Designing an antibody Fv against a Streptomyces DUF4240 domain-containing protein

The starting design is an antibody Fv, a VH paired with a VL, and it has no dependable modelled position on its target, a DUF4240 domain-containing protein from Streptomyces. Every structure and binding outcome here is computed rather than measured.

Target: MIDTFWKMVDAQLNELKKAKTADDVIKILGETREGEAFFAGGSGDDVMGALFGAGWSLEWAEADYYWLMKAPDGSQITYIEGDVYRGDKR

Starting design: VH: QVQLQESGPGLVKPSETLSLTCSISGVSISDHKWSWIRQSPGKGLEWIGYIISEQYIFYNPSLKSRLTISVDTSKNQFSLKITSVTAADTAVYYCASSRLSRSFYFDYWGQGTPVTVSS VL: EIVLTQSPATLSVSPGGRASLSCRASQSISNYLSWYQQKPGQAPRLVIYGASNRATDISPRFSGSRSGTDFNLTISRMQSGDFAVYFCQQGLRSPYTFGQGTKLEIK

Predicted complex (target, then binder):
Amino acid sequence: MIDTFWKMVDAQLNELKKAKTADDVIKILGETREGEAFFAGGSGDDVMGALFGAGWSLEWAEADYYWLMKAPDGSQITYIEGDVYRGDKR
Amino acid sequence: QVQLQESGPGLVKPSETLSLTCSISGVSISDHKWSWIRQSPGKGLEWIGYIISEQYIFYNPSLKSRLTISVDTSKNQFSLKITSVTAADTAVYYCASSRLSRSFYFDYWGQGTPVTVSS
Amino acid sequence: EIVLTQSPATLSVSPGGRASLSCRASQSISNYLSWYQQKPGQAPRLVIYGASNRATDISPRFSGSRSGTDFNLTISRMQSGDFAVYFCQQGLRSPYTFGQGTKLEIK
């Protein structure tokens, strides 16, 4: 059970390294509401690190679990303690 | 093989600035998260801060107002400065690496460099 | 911040014996718990990450486990190189924190 959960988290992080838009991120994590998703792995710096690898830039951060990043196409993702939002949701 | 080496003065006067450099070989600085960690006598290990993507830095809030972490990519080095030091900053200082996109743990460490804050 | 409390402070084990070290988190950290070994005059060395995964080149005599916020490191068939100080560390969120250490010494 624990190994299966970690394998799922690793797969999501590997796909996030290829994400080029905010919509890619929402799709990879699984849309829970329009423009919203949740990262069950719990660590925001892992998501941030994957998106840096995909060419994203950090627009603002309170902490590595509360931040805003911009994709290569200019779309944005807000991360708040596991909750993921399309756009600037500060 | 990833190798990390701390360097800098071993003795710093109170109220002055502690300055350390970590030299990295065997891997590009962009492929990992890079941390400073210190270990004080009897107090154990304390994470100071890290840098990701060669330019984005996150600090331990307890030290944040006194910290600067910086990168020199041309030398494959990153540095730590702590201003206004006191005896509480006496410790062995380590640089350490973490994988870019996995839970935050330190798989490579420098050998450590002792720093004493004393008149 | 997340506090990690290790017990016991010191553990004495005979060579060939079995050690069990405890680390308790002050709140849920999921599986973001790692264990490090530190010998005198050396830097810490990663042993376990993700609560139960052995680091590269770590003997299967080392195993990690989790029950809620309680984590254990078990070392079977103790060898001379296993006597050291062991630290746990949480990697869920900054500030990343360490336990105070358990000294594992020869009985």
């Amino acid at each position: 059970m624990i190994d299966t959960f970690w394998k799922m988290v690793d797969a999501q992080l590997n796909e996030l390294k290829k994400a080029k838009t905010a919509d890619d991120v929402i799709k990879i994590l699984g849309e829970t509401r329009e423009g919203e998703a949740f990262f069950a792995g719990g660590s925001g710096d892992d998501v941030m690190g994957a998106l840096f690898g995909a060419g994203w830039s950090l627009e603002w951060a309170e902490a590595d679990y509360y931040w805003l990043m911009k994709a290569p196409d200019g779309s944005q993702i807000t991360y708040i303690e596991g909750d993921v939002y399309r756009g600037d949701k500060r | 093989q990833v190798q990390l080496q701390e360097s800098g003065p071993g003795l710093v006067k109170p109220s002055e600035t502690l300055s350390l450099t970590c030299s990295i070989s065997g891997v590009s600085i962009s492929d990992h998260k890079w941390s400073w960690i210190r270990q004080s006598p009897g107090k154990g290990l304390e994470w100071i801060g890290y840098i990701i993507s060669e330019q984005y830095i996150f600090y331990n809030p307890s030290l944040k107002s006194r910290l600067t972490i910086s990168v020199d990519t041309s030398k494959n080095q990153f540095s730590l400065k702590i201003t206004s030091v006191t005896a509480a900053d006496t410790a062995v200082y380590y640089c350490a690496s973490s994988r870019l996109s996995r839970s935050f743990y330190f798989d490579y460490w420098g050998q450590g460099t002792p720093v004493t804050v004393s008149s | 911040e997340i506090v990690l409390t290790q017990s016991p402070a010191t553990l004495s084990v005979s060579p060939g014996g079995r050690a069990s070290l405890s680390c308790r988190a002050s709140q849920s950290i999921s599986n973001y718990l790692s264990w490090y070994q530190q010998k005198p005059g050396q830097a810490p060395r990663l042993v376990i990450y993700g609560a139960s995964n052995r680091a590269t080149d770590i003997s299967p005599r080392f195993s990690g486990s989790r029950s809620g916020t309680d984590f254990n490191l078990t070392i079977s068939r103790m060898q001379s190189g296993d006597f050291a100080v062991y630290f746990c560390q949480q990697g869920l969120r900054s500030p990343y924190t360490f336990g105070q250490g358990t000294k594992l010494e020869i009985k």

Residues are numbered sequentially along each chain, not by an antibody scheme. Each variant is built on and compared with the template, the best design so far.

What is the predicted binding outcome of VH I52→E + VL R93→Y + VL S94→R? A reduction. Neither the starting design nor this variant, altered in CDR-H2 and CDR-L3, settles on the target, so there are no contacts to explain the drop. The starting design remains the template.

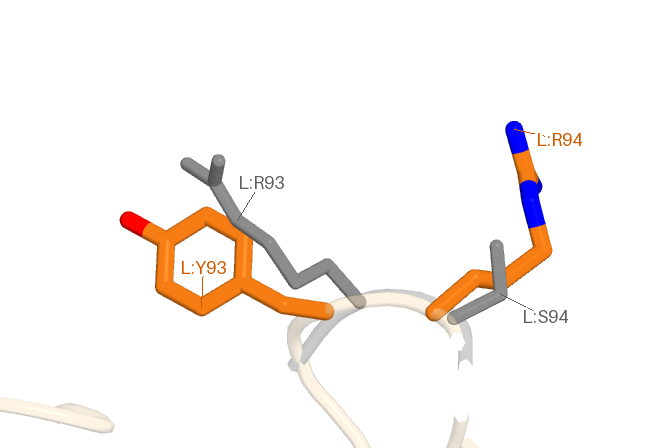
VL R93→Y + VL S94→R, with the old binder laid onto the new pose, old side chains gray and new ones orange; target residues, blue in these close-ups, are too distant to appear. Each close-up shows one of several predicted models, with close polar atoms joined by dashes; the text counts only contacts that most of the models share.

Is the VH S53→G + VH S101→G + VL Y96→R variant predicted to bind worse than the template? No, far better. A defined pose appears. VL R96 in CDR-L3 forms salt bridges with target D45 and D64, the backbone of VH G101 in CDR-H3 hydrogen-bonds to target D46, and VH G53 in CDR-H2 grazes target F52. Arginine suits this acidic patch, and glycine may let the loop approach closely, though no single change can take the credit. All three enter the template.

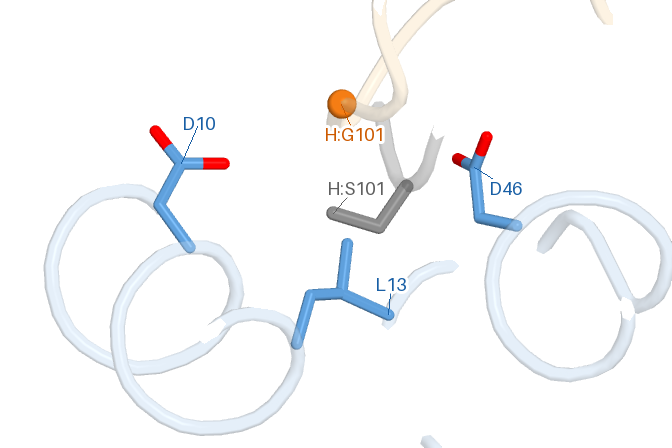
VH S101→G near target D10, L13 and D46, with the old binder laid onto the new pose.

What would you expect VH G101→M + VH R102→L + VL R96→Y to do to binding? Probably weaken it greatly. The defined pose disappears. In the template, VH G101 bonds to target D46, VL R96 pairs with target D45 and D64, and VH R102 only brushes target W6, D10 and D46. Adding bulk and removing positive charge plausibly both hurt against these aspartates.

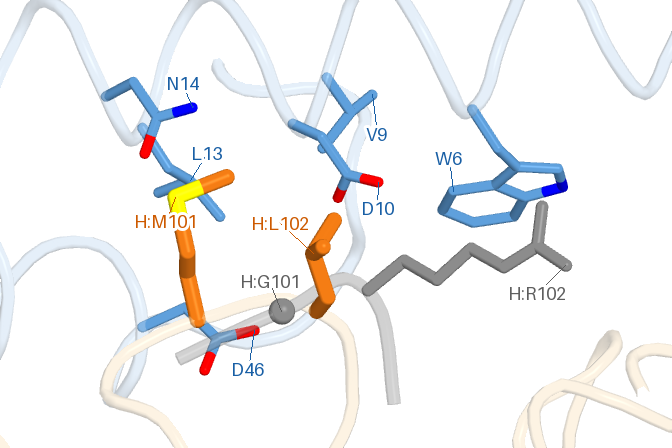
VH R102→L + VH G101→M near target W6, D10, L13 and D46, with the variant laid onto the earlier pose.

How does predicted binding respond to VH Y56→D? It falls sharply. This CDR-H2 tyrosine lies against target M48, L58, A61, A63 and D64 and hydrogen-bonds to the D64 backbone. With aspartate, no reliable pose remains. A short, charged side chain probably cannot cover that largely hydrophobic surface, and nearby acids may repel it.

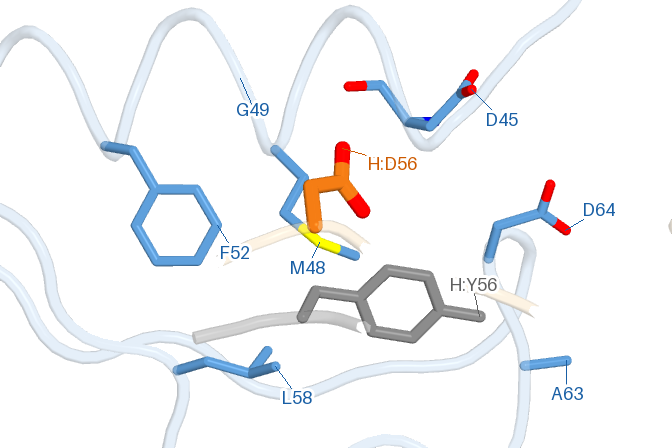
VH Y56→D beside target D45, M48, F52, L58, A63 and D64.

Is the VH R102→S variant a worse binder in the model? No, it is about equivalent. The arginine's light contact with target W6, D10 and D46 shrinks to a light contact with D46. Elsewhere, VL Y32 loses its hydrogen bond to the target G41 backbone, VL S94 its bond to target D64, and VL R96 its salt bridge to target D45. The arginine appears dispensable in this template, which stays unchanged.

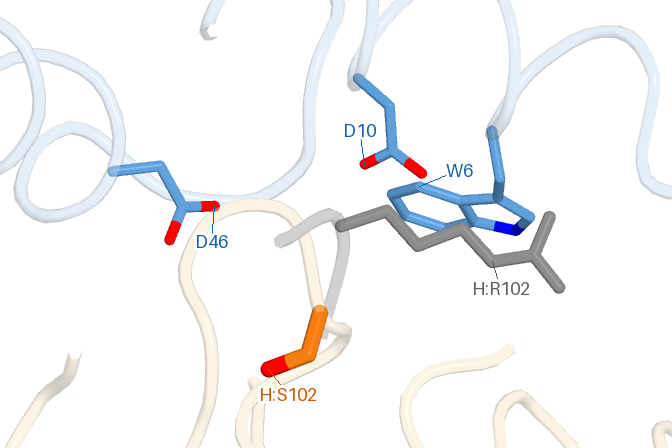
VH R102→S near target W6, D10 and D46.

What should we expect from VL L92→G + VL R93→K + VL R96→Y? Probably much weaker binding. The model no longer places the Fv reliably. VL L92 and R93 only skim target G42 and Y65, respectively, whereas VL R96 makes salt bridges to target D45 and D64. Losing that charge is the likeliest cause, although the change is not tested alone.

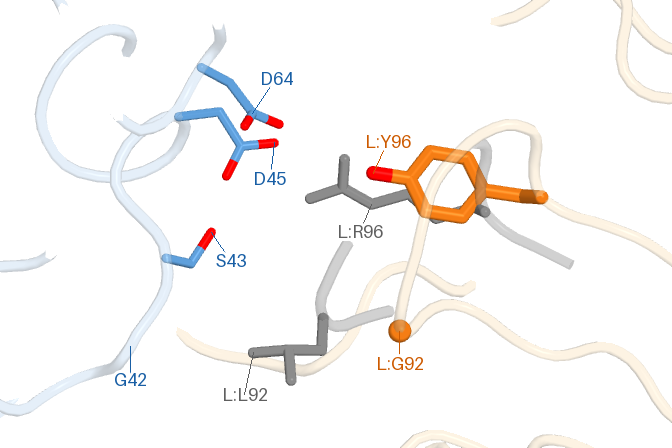
VL R96→Y + VL L92→G near target G42, S43, D45 and D64.

What is the computed outcome of VH K33→V + VH I52→V + VL R93→E? No meaningful shift. In CDR-H1, valine gives up the salt bridges from VH K33 to target D45 and D46. VH V52 rests against target M48 and F52, where isoleucine met D45 and F52. VL E93 makes no lasting contact, and VL Y32 leaves target W6. New hydrogen bonds from VH S103 to target S43, D45 and D46 may compensate. The template is kept.

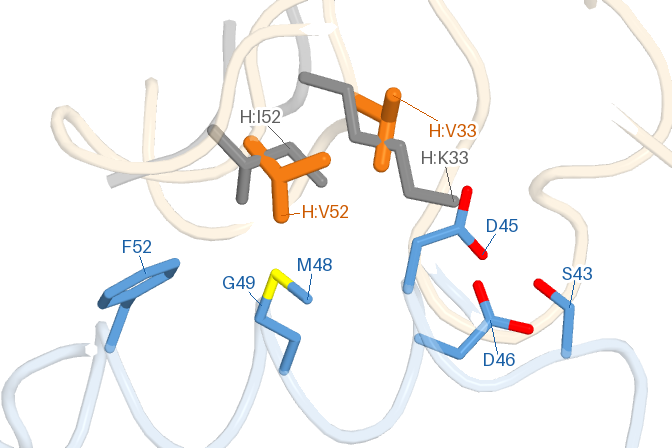
VH I52→V + VH K33→V beside target S43, D45, D46, M48 and F52.

Is VH G101→R predicted to bind worse than the template? Yes, far worse. The backbone hydrogen bond to target D46 vanishes along with the defined pose. A positive charge might seem suited to nearby aspartates, but this position probably lacks room for a side chain or needs a backbone shape that favors glycine.

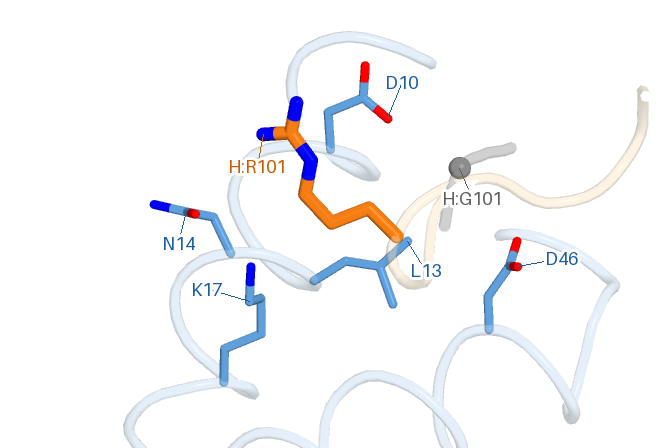
VH G101→R near target D10, L13, N14, K17 and D46.

What would you expect of VH G101→S + VL R93→F? Probably a large loss of binding. No dependable pose survives to support the VH G101 bond to target D46 or the faint contact of VL R93 with target Y65. Since VL position 93 accepted glutamate in an earlier combination, even a small serine at VH 101 is the stronger suspect, though phenylalanine may contribute.

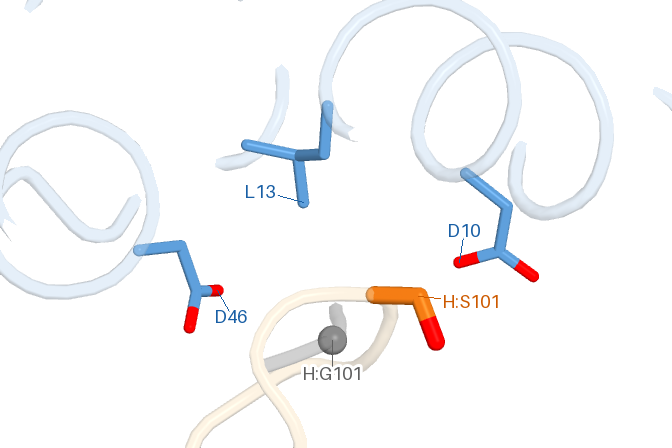
VH G101→S near target D10, L13 and D46.

What is the predicted effect of VH I52→V + VL L92→Y? An improvement. The smaller VH V52 stays against target F52 but no longer presses on target D45. VL Y92 has no lasting contact where leucine grazed target G42. These contacts do not explain the gain, and both changes are carried into the template.

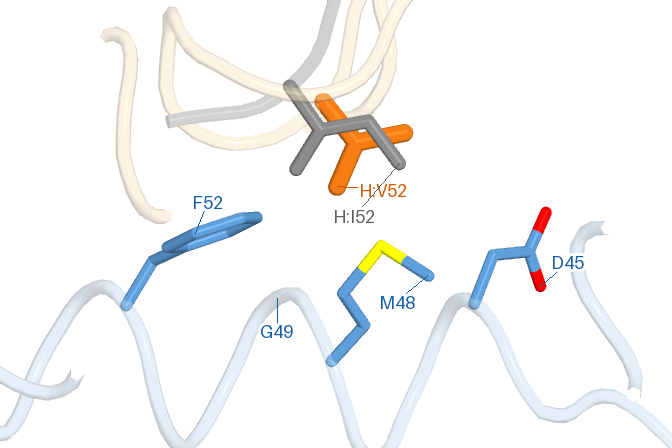
VH I52→V beside target D45, M48, G49 and F52.

Does the VH F58→N variant bind worse in the model? No, it binds better. The CDR-H2 phenylalanine has no stable contact, while asparagine hydrogen-bonds to target D45 and D64. Its amide is a natural donor for these carboxylates, which likely explains the gain. VH Y56 also settles against target D45, VH S103 bonds to target D46, and VH F104 meets target W6. In exchange, VH Y50 and Q55 lose hydrogen bonds to target D64 and the L58 backbone, and VH V52 loosens from target F52. VH N58 joins the template.

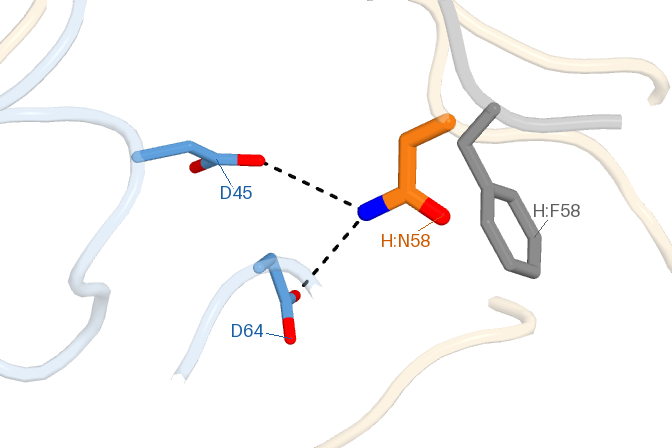
VH F58→N beside target D45 and D64.

What would you expect VH V52→I + VH L100→F + VH Y105→M to do? Probably weaken binding. VH L100 in CDR-H3 sits against target G49, whereas phenylalanine reaches toward target L13, K17 and A50. VH I52 lies more firmly on target D45 and F52, and neither residue at VH 105 holds a contact. Despite new hydrogen bonds from VH Y50 and S103, VH K33 loses its packing on target D45 and D46 and its salt bridge to D46, a possible cost of the larger ring.

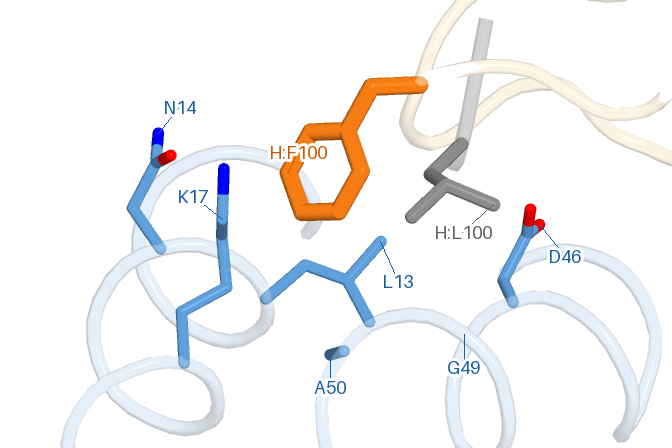
VH L100→F near target L13, K17, D46, G49 and A50.

How does VH V52→I + VH I57→A + VH L100→F affect predicted binding? It reduces it. Here VH F100 stays on target G49, VH I52 meets target D45, M48 and F52, and VH 57 remains without steady contact. CDR-H1 again suffers: VH K33 eases off target D45 and D46, and VH D31 loses its salt bridge to target K17.

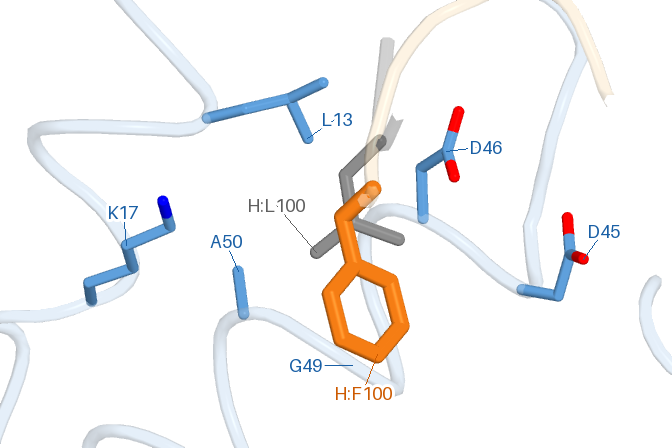
VH L100→F near target K17, D45, D46 and G49.

Is the VH V52→I + VH L100→F variant expected to bind worse? Yes, far worse. VH I52 again covers target D45, M48 and F52, and VH F100 spreads across target D46 and G49. Hydrogen bonds appear elsewhere, but the VH D31 salt bridge to target K17 goes, as does the packing of VH K33 on target D46 and VH Y56 on target D45. The contacts do not clearly explain why this pair fares worse without a third change.

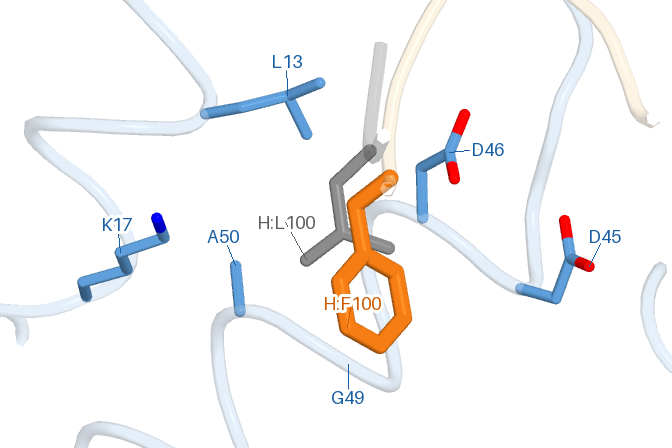
VH L100→F near target L13, K17, D46 and G49.

What do you expect from VH Y50→I + VH Y56→H + VH L100→D? Probably much weaker binding. In CDR-H2, VH I50 cannot make the tyrosine's hydrogen bond to target D45, and VH H56 keeps only target F52 from the broad patch Y56 covered. VH D100 trades packing on target G49 for a salt bridge to target K17, but sits near the like charge of target D46. VH D31 and K33 lose salt bridges to target K17 and D45. Any of the changes could contribute.

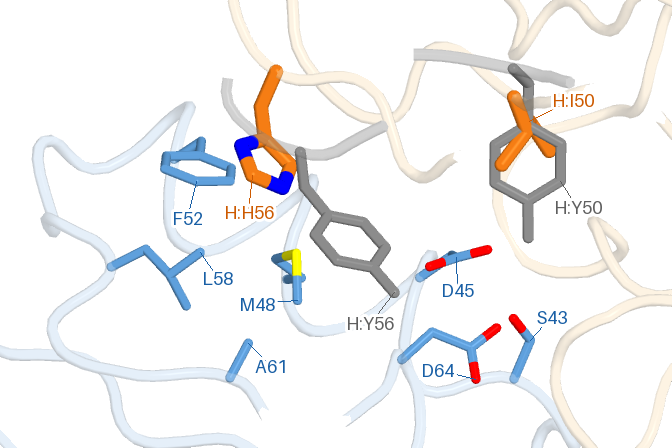
VH Y56→H + VH Y50→I beside target D45, M48, F52, L58, A61 and D64.

What is the predicted outcome of VH L100→F alone? A large reduction. The ring lies on target D46 as well as G49. Although VH Y50, VH Q55 and VL R93 gain contacts, VH D31 again loses target K17, VH K33 its packing on target D46, and VH Y56 its packing on target D45. Phenylalanine is enough to cause a drop, probably by disturbing its neighbors: every variant carrying it loosens VH K33 from target D46.

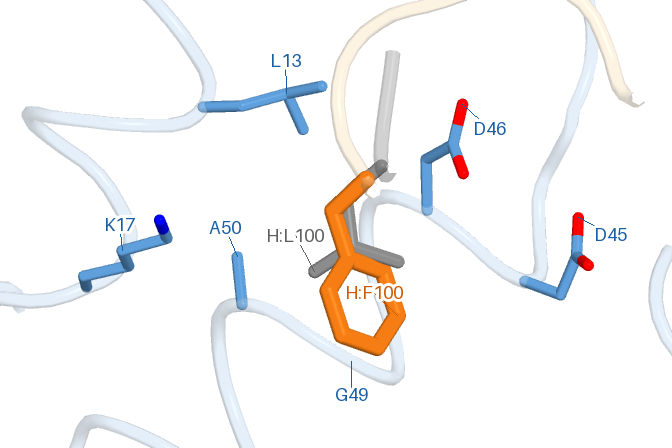
VH L100→F near target L13, K17, D45, D46, G49 and A50.

The best design overall carries VH I52→V + VH S53→G + VH F58→N + VH S101→G + VL L92→Y + VL Y96→R. It is predicted to bind far better than the start, with a moderately confident interface.

Final design: VH: QVQLQESGPGLVKPSETLSLTCSISGVSISDHKWSWIRQSPGKGLEWIGYIVGEQYINYNPSLKSRLTISVDTSKNQFSLKITSVTAADTAVYYCASSRLGRSFYFDYWGQGTPVTVSS VL: EIVLTQSPATLSVSPGGRASLSCRASQSISNYLSWYQQKPGQAPRLVIYGASNRATDISPRFSGSRSGTDFNLTISRMQSGDFAVYFCQQGYRSPRTFGQGTKLEIK

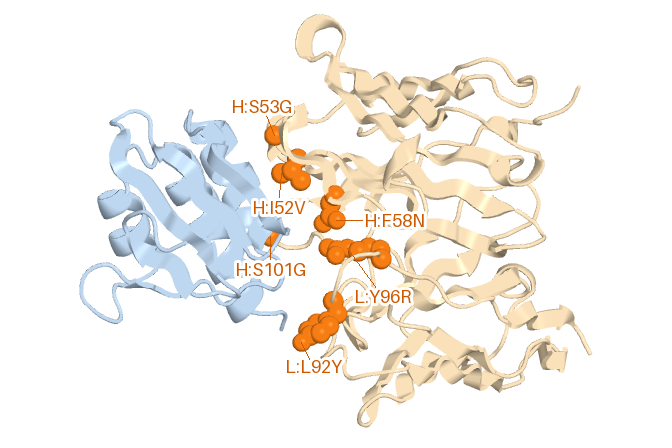
The final complex, with the target pale blue, the binder pale orange and side chains that differ from the start as orange spheres.

The predictions favor hydrogen-bond donors and well-placed positive charges facing target D45, D46 and D64, supplied in the final design by VH K33, Y50, N58, S103 and the G101 backbone. They favor glycine at VH 101, tyrosine at VH 56 over target M48, F52, L58 and A61, and leucine at VH 100 against target G49. Around this core, VH R99 and R102 pair with target D10, VH D31 pairs with target K17, and VH R102, VH F104 and VL Y32 lie against target W6. Arginine at VL 96 is worth keeping, since both variants restoring tyrosine lose the pose, although it is neither tested alone nor among the final design's main contacts. The predictions argue against a side chain at VH 101, a bulky ring at VH 100, and acidic replacements close to the target's aspartates.